Redesigning a nanobody against a Sphingomonadales toxin

The target is a toxin from Sphingomonadales.

Target sequence: MSFKGQNVDLTLAVEEDLAEIWRYSFDRWGIKKADSYFDNLVACCEKIGDCGVRSKATEGLPLGVEVMRCQEHYIFFMPDDRSIILAILHGSMDMLHHVKDRL

Starting nanobody, numbered sequentially along the chain: EVQLQESGGGLVQAGGSLRLSCAASGRTDSIRLMGWFRQAPGKEREFVAEIFLDGGSTYYADSVKGRFTISRDNAKNTVYLQMNSLKPEDTAVYYCAAAAGIRLYYRYWGQGTQVTVSS

Backbone model:
Amino acid sequence: MSFKGQNVDLTLAVEEDLAEIWRYSFDRWGIKKADSYFDNLVACCEKIGDCGVRSKATEGLPLGVEVMRCQEHYIFFMPDDRSIILAILHGSMDMLHHVKDRL
Amino acid sequence: EVQLQESGGGLVQAGGSLRLSCAASGRTDSIRLMGWFRQAPGKEREFVAEIFLDGGSTYYADSVKGRFTISRDNAKNTVYLQMNSLKPEDTAVYYCAAAAGIRLYYRYWGQGTQVTVSS
Repeated sequence: MSFKGQNVDLTLAVEEDLAEIWRYSFDRWGIKKADSYFDNLVACCEKIGDCGVRSKATEGLPLGVEVMRCQEHYIFFMPDDRSIILAILHGSMDMLHHVKDRL
Repeated sequence: EVQLQESGGGLVQAGGSLRLSCAASGRTDSIRLMGWFRQAPGKEREFVAEIFLDGGSTYYADSVKGRFTISRDNAKNTVYLQMNSLKPEDTAVYYCAAAAGIRLYYRYWGQGTQVTVSS
């Protein structure tokens, strides 16, 4: 199911990433900050769907996988007519391991 | 567009059990995630538990793990919170919340149900 005006698909794993990020933010900073941070992540995902984002080239990523930094998180995706979001990971995580598990 | 109604709160002795229910109405086909939060007097609202309606993945706050169980009945658009081994510190207003669509943060909230655990 695509968000209106977007060409991007979210997997169940990414929905779980977003929920975890929201919970973490809520526990630390309350609902207003959690909602704002979350809205910015969704906006970044929407930009990927519009094919208007500047992706970050990173060595070690699987073929066809790109990354975009959004706030303190990194959004991993496969660009296409309908881009697929693979993971939204905090910069302190073992990102390559998690991305490979999602392929 | 989504309305949530909690029920099942009440007074219970420590060590006892309660089951909370949250019925969703309105545009329920867009709901992806439902959860429970609680707020004790003089404290900030805190996360308790959540369940994804697709796939059934659950997550619990550390303070309730092993005592509380969240579950769902998709046919009734209802989630439940089974609360066992209740303690006085579980006393709070319990709120149901729902996230819908691509925006997976909790936008919809119920009015809350009081749970009071006496010693």

All structures and binding changes here are computed predictions, not laboratory measurements.

Step 1 makes S57N in the binder's CDR2 loop and I102L and Y105Q in CDR3, and predicted binding is weaker. In the starting design, our reference, S57 hydrogen-bonds to target E16, I102 rests on target F3, and Y105 lies against target W22, D35, F38 and D39. The variant cannot be placed reliably, so no single replacement can be blamed.

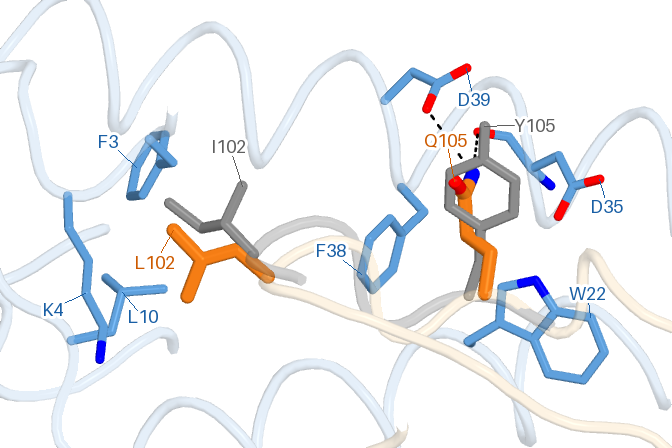
Y105Q and I102L near target F3, W22, D35, F38 and D39, with old side chains gray, new ones orange and target residues blue. Here and below, any dashes link polar atoms that lie close in one sampled model; the text follows the consensus of the predictions, so the two can differ.

Step 2 combines D54S in CDR2 with I102Y, R103S and Y105N in CDR3, and modeling suggests about the same affinity. Position 54 only grazes target L12 either way. S103 gives up arginine's salt bridge to target D39, while Y102 hydrogen-bonds to target E46 and N105 to target D35. These gains and losses may cancel, and the reference stays.

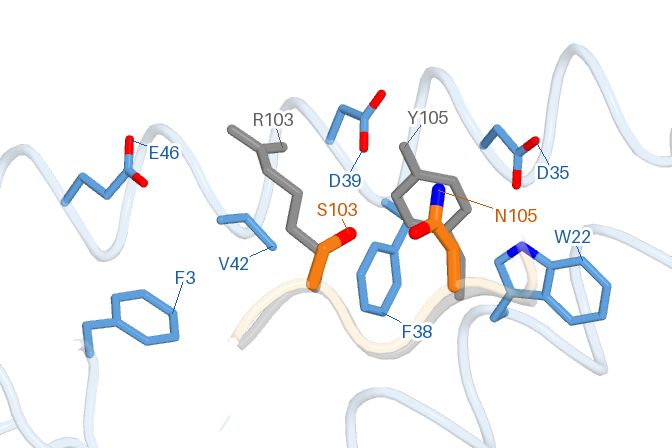
Y105N and R103S near target W22, D35, F38 and D39.

Step 3, Y105R alone, brings no real predicted change from the reference. Arginine forms salt bridges with target D35 and D39 but lacks tyrosine's contact with W22, and binder L104 lets go of target F38. Charge pairing seems to make up for lost packing, and no more.

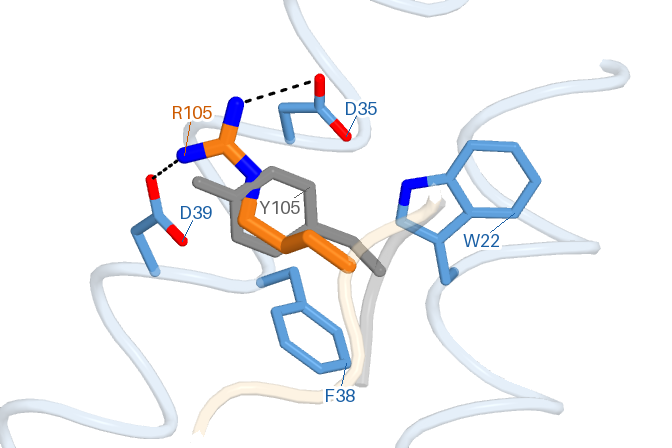
Y105R beside target W22, D35, F38 and D39.

Step 4 makes E50I, D54H and S57G in CDR2 and L104I in CDR3, and predicted recognition of the target is far poorer. No dependable binding arrangement emerges. Isoleucine cannot reproduce the salt bridge from binder E50 to target R23, which is a plausible cause. However, the serine that bonded to target E16 and the leucine that met E15, L18 and F38 are gone too.

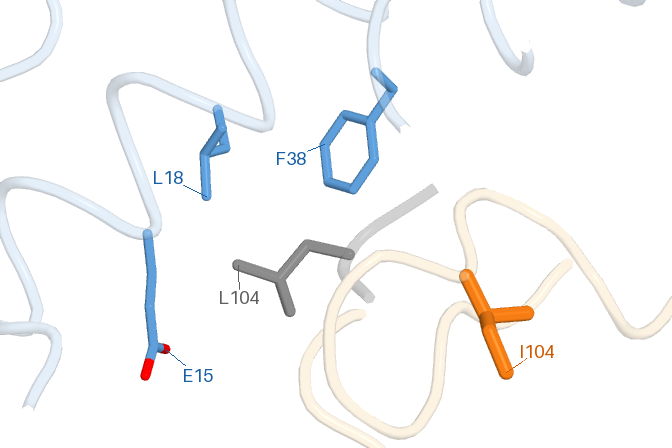
L104I near target E15, L18 and F38, with the variant laid onto the earlier design's pose.

Step 5, L104F, is predicted to be roughly neutral for binding. Where leucine sat against target E15, L18 and F38, the larger ring only brushes F38. Binder Y105 also loses target D39, while R32 in CDR1 picks up target M1. Leucine's exact fit appears dispensable, but the reference is unchanged.

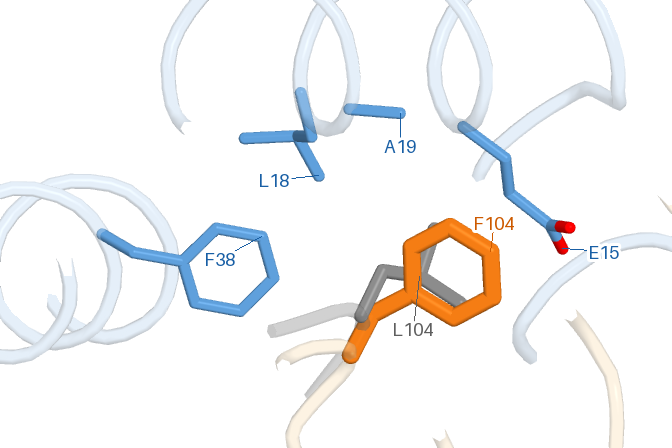
L104F beside target E15, L18, A19 and F38.

Step 6 is I102T, after which computed binding is weaker. Isoleucine leaned on target F3, whereas the smaller, more polar threonine finds no lasting partner, and neighboring binder R103 loses target V42. The likely cost is hydrophobic contact removed with nothing gained in return.

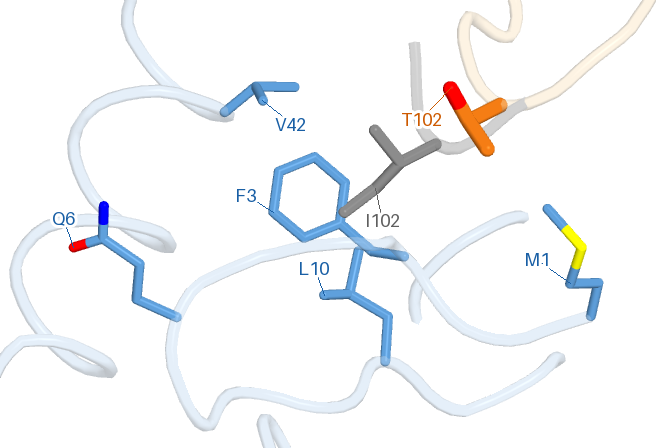
I102T near target F3, L10 and V42.

Step 7 joins L53R and S57R in CDR2 with I102Y and Y105R, and modeling suggests the binder roughly retains its affinity. Position 53 remains without a steady partner, and Y102 keeps the contact with target F3. R57 forms a salt bridge to target E16, as R105 does to D35 and D39. Against that, binder R103 loses its bridge to target D39 and L104 loses target F38, perhaps offsetting the gains.

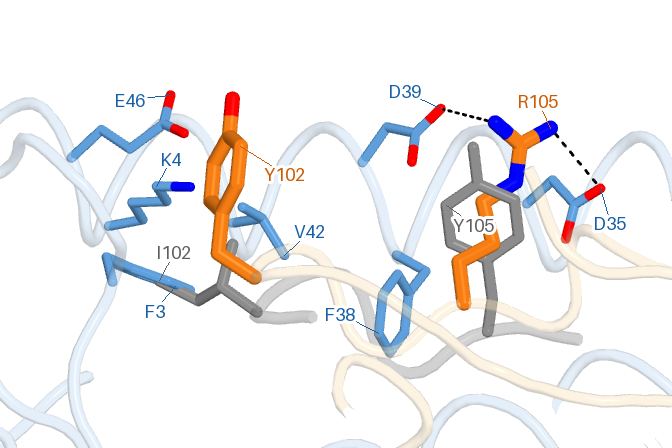
Y105R and I102Y near target F3, D35, F38 and D39.

Step 8, Y59P in CDR2 with I102Y and Y105R, is a predicted improvement on the reference. P59 touches target R23 as tyrosine did, and Y102 stays on target F3. R105 pairs with target D35 and D39, while R103 gives up D39. Binder S57 gains a backbone hydrogen bond to target E16, possibly because proline restricts the shape of CDR2, though Y59P is never tested alone. All three replacements enter the new reference.

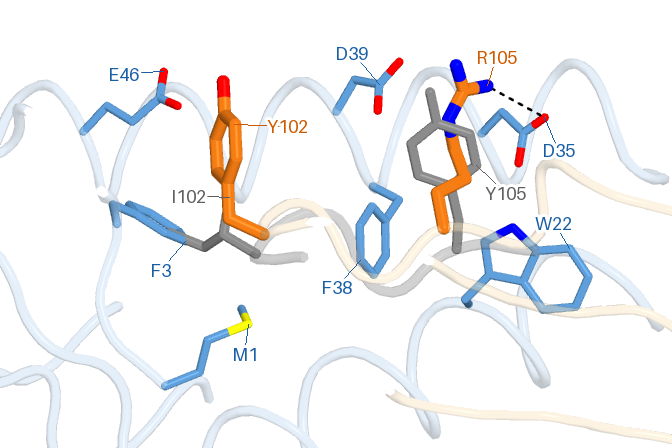
Y105R and I102Y among target F3, W22, D35, F38 and D39.

Step 9 makes R103K, and predicted recognition is about equal to that of the reference. Arginine by now lies against target V42 and pairs with E46, whereas lysine merely skims F38 and V42. The salt bridge to E46 seems to contribute little, though R103 stays.

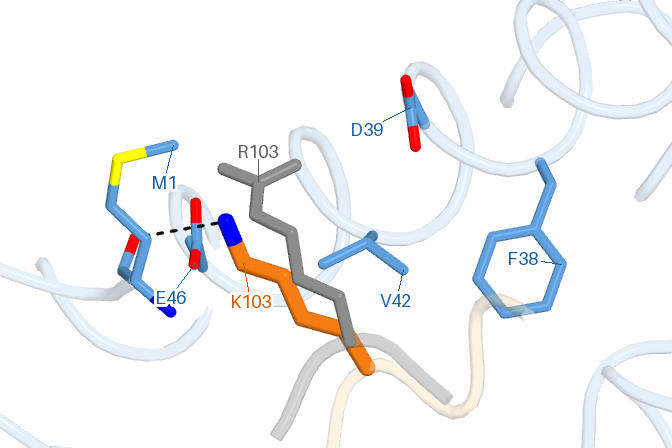
R103K near target F38, D39, V42 and E46.

Step 10, S57N, is computed to be about neutral for binding. Asparagine keeps the backbone hydrogen bond to target E16 but loses serine's additional one, and binder R105 sits less snugly against target D39. The serine hydroxyl does not appear essential here.

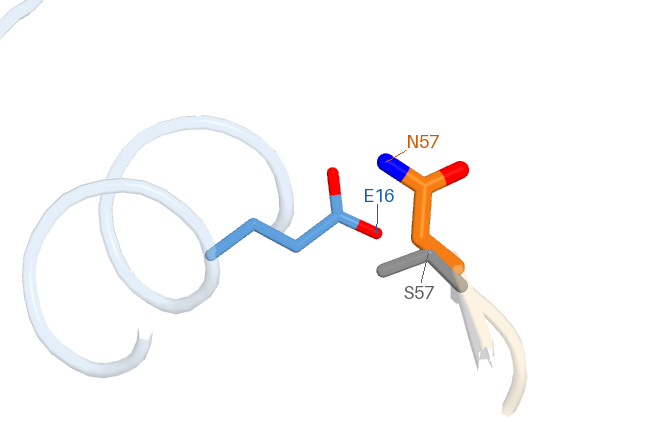
S57N beside target E16.

Step 11 is R105E, and predicted binding is far weaker. Arginine formed salt bridges with target D35 and D39, and with glutamate there is no trustworthy model of the complex. Since this replacement comes alone, the loss belongs to it. The natural inference is that a negative side chain is repelled by those aspartates.

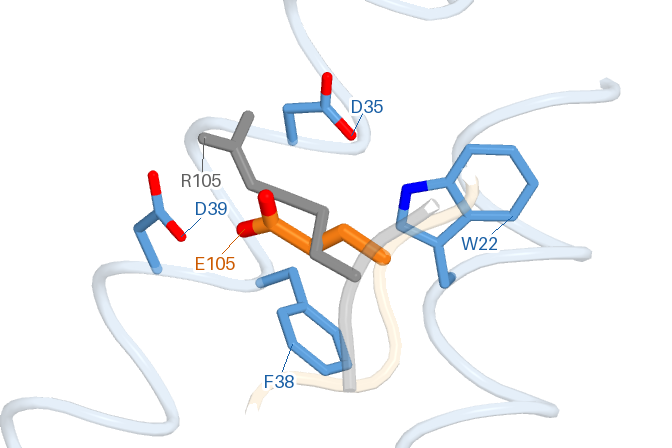
R105E near target W22, D35, F38 and D39.

Step 12 combines S57N, P59Y and Y102T, and modeling suggests the binder loses affinity. N57 still hydrogen-bonds to target E16, but the backbone bond is gone. Y59 keeps the contact with target R23, T102 meets target S2 instead of F3, and binder F52 loses target E15. Because S57N alone is about neutral, suspicion falls on the other two replacements or on the combination.

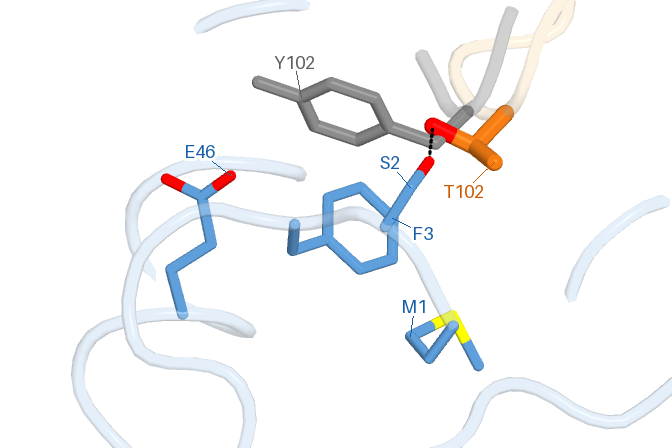
Y102T near target M1, S2, F3 and E46.

Step 13, with Y102H, L104I and R105K, gives essentially no predicted change from the reference. H102 still rests on target F3, and I104 on target E15. K105 bridges to target D39 but not D35, and binder R103 regains its own bridge to D39. These similar side chains seem to do much the same jobs, and none is carried forward.

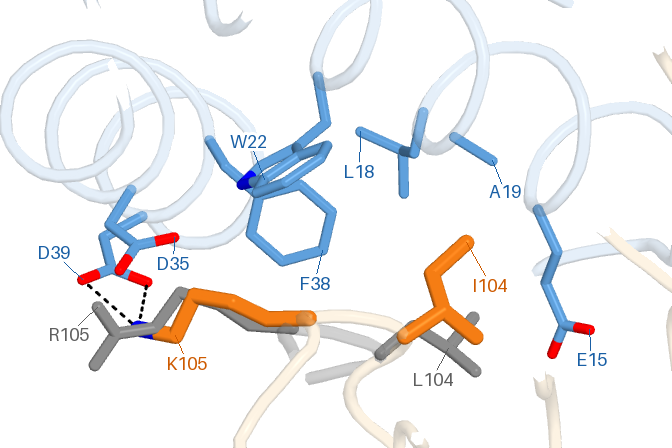
R105K and L104I near target E15, D35, F38 and D39.

Step 14 makes R32Y in CDR1, and predicted recognition improves over the reference. Tyrosine keeps the contact with target M1 but drops the salt bridge to E15. CDR3 also resettles: binder L104 leaves target E15 for D35 and gains a backbone hydrogen bond to D39, while R105 now lies along target L18, A19, W22 and F38. The benefit may come from this rearrangement more than from tyrosine's own contact. Y32 joins the reference.

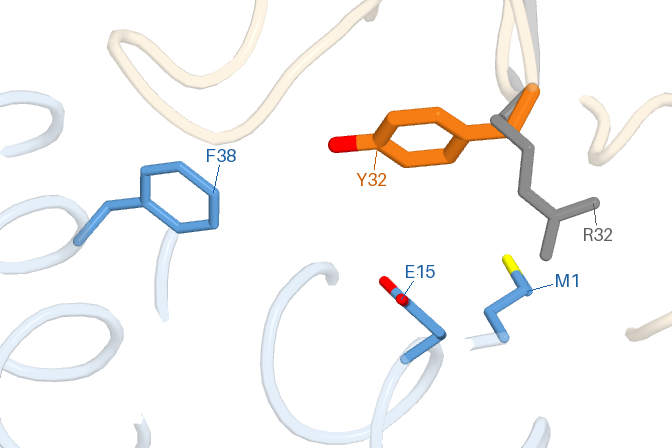
R32Y near target M1, E15 and F38.

Step 15, G55L in CDR2 with Y102F, L104Y and R105E, is predicted to be strongly destabilizing for binding. In the reference, G55 hardly reaches target L12, Y102 hydrogen-bonds to the backbone of target F3, and L104 and R105 both engage target D35. The variant yields no reliable contacts to compare. R105E is the leading suspect given step 11, although the other replacements may contribute.

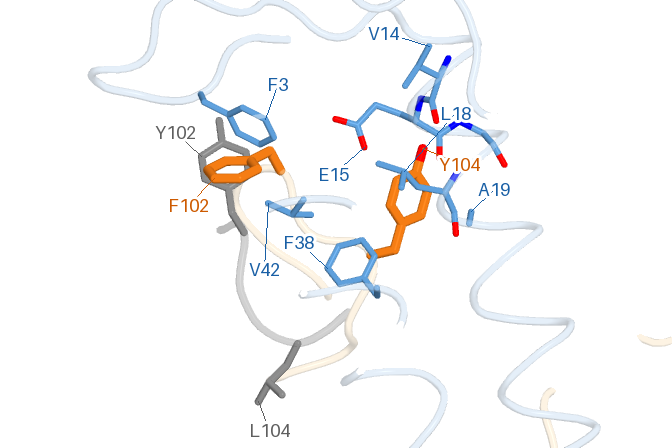
Y102F and L104Y near target F3, E15, L18, F38 and V42, with the variant laid onto the earlier design's pose.

Step 16 is S57R, and modeled binding is weaker. Arginine keeps the backbone hydrogen bond to target E16 and adds a salt bridge to it. Elsewhere, binder D54 comes close to the like-charged target E15, Y102 loses its packing against target F3, and L104 trades target D35 and D39 for F3 and F38. In this setting, those shifts appear to outweigh the new charge pair.

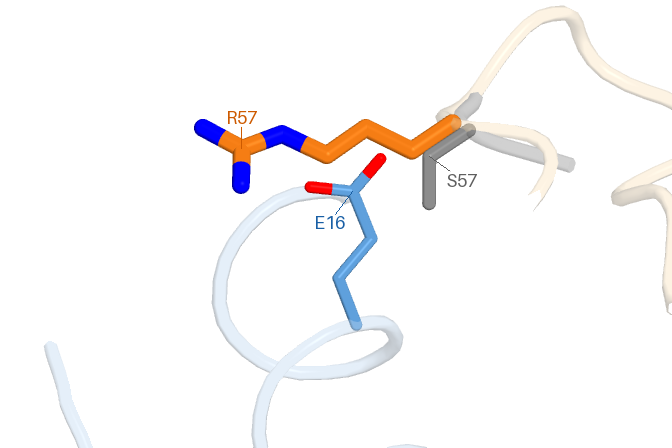
S57R beside target E16.

Step 17 combines S57R, Y102G, R103K and R105L, and modeling suggests the binder gains affinity. R57 now bridges to both target E16 and E20. G102 gives up target F3, K103 settles against target D39, and L105 covers target A19, W22 and F38, a nonpolar surface that suits leucine. Binder Y32 also gains target E15, and F52 gains target L12. Smaller CDR3 side chains may allow a fit in which R57 is useful, but the credit belongs to the set. All four enter the reference.

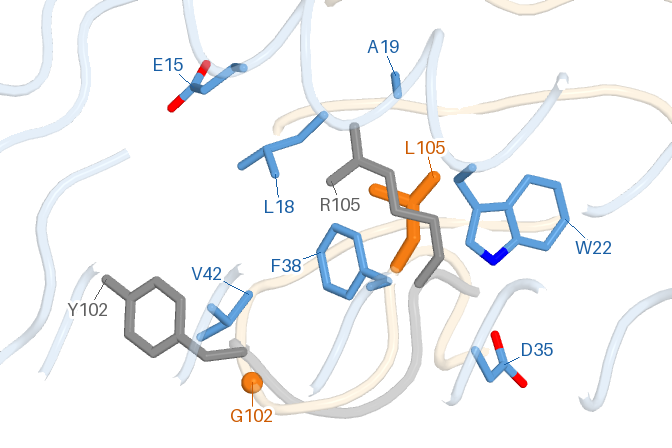
R105L and Y102G near target A19, W22, F38 and V42.

Step 18, A99G in CDR3, brings no appreciable predicted change from the reference. Neither alanine nor glycine holds a contact with the target, so the missing methyl group probably matters little. A99 stays.

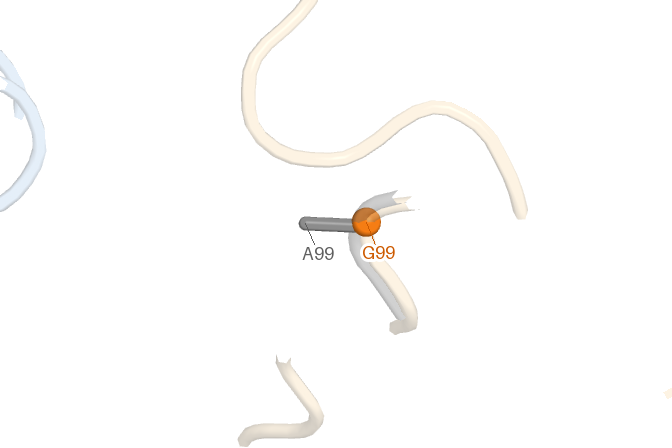
A99G, with no target residue close enough to be drawn.

The best design overall comes from step 17 and carries R32Y, S57R, Y59P, I102G, R103K and Y105L relative to the start. It is predicted to bind far better than the starting nanobody, and its interface is modeled with confidence.

Final sequence: EVQLQESGGGLVQAGGSLRLSCAASGRTDSIYLMGWFRQAPGKEREFVAEIFLDGGRTPYADSVKGRFTISRDNAKNTVYLQMNSLKPEDTAVYYCAAAAGGKLLYRYWGQGTQVTVSS

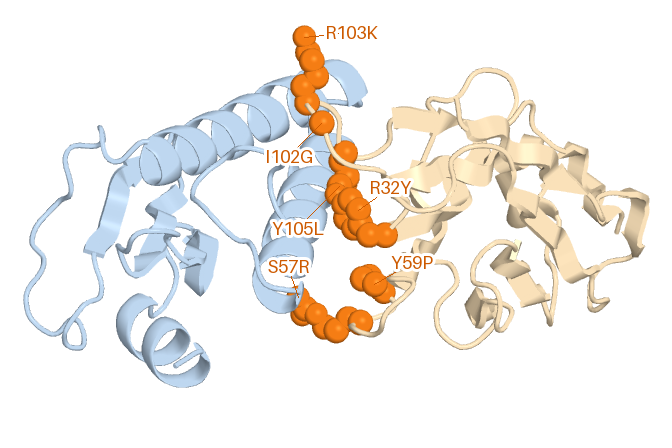
The final complex, with the target pale blue, the binder pale orange and side chains that differ from the start as orange spheres.

The predictions favor a binder that covers the target's helices with nonpolar side chains and matches the charges beside them. Binder F37, F47, Y106 and W109 together supply aromatic contact with target W22, R23, F26 and I31, while acidic E50 pairs with target R23. Binder F52 lies across target L12, E15 and E16. None of these is replaced alone, so their importance is inferred mainly from their contacts.

Among the varied binder positions, the predictions favor tyrosine at 32, against target M1 and E15, which is the only replacement that helps by itself. In combinations they favor proline at 59, arginine at 57 reaching target E16 and E20, and a CDR3 with G102, K103 and a hydrophobic L105 against target W22 and F38. Positions 103 and 104 tolerate some variation.

The clearest thing to avoid is a negative charge at binder position 105, near target D35 and D39. The predictions also disfavor threonine at 102 and, less certainly, the loss of E50. They do not reward every added salt bridge either: arginine at 57 hurts alone and features in a gain only alongside a remodeled CDR3.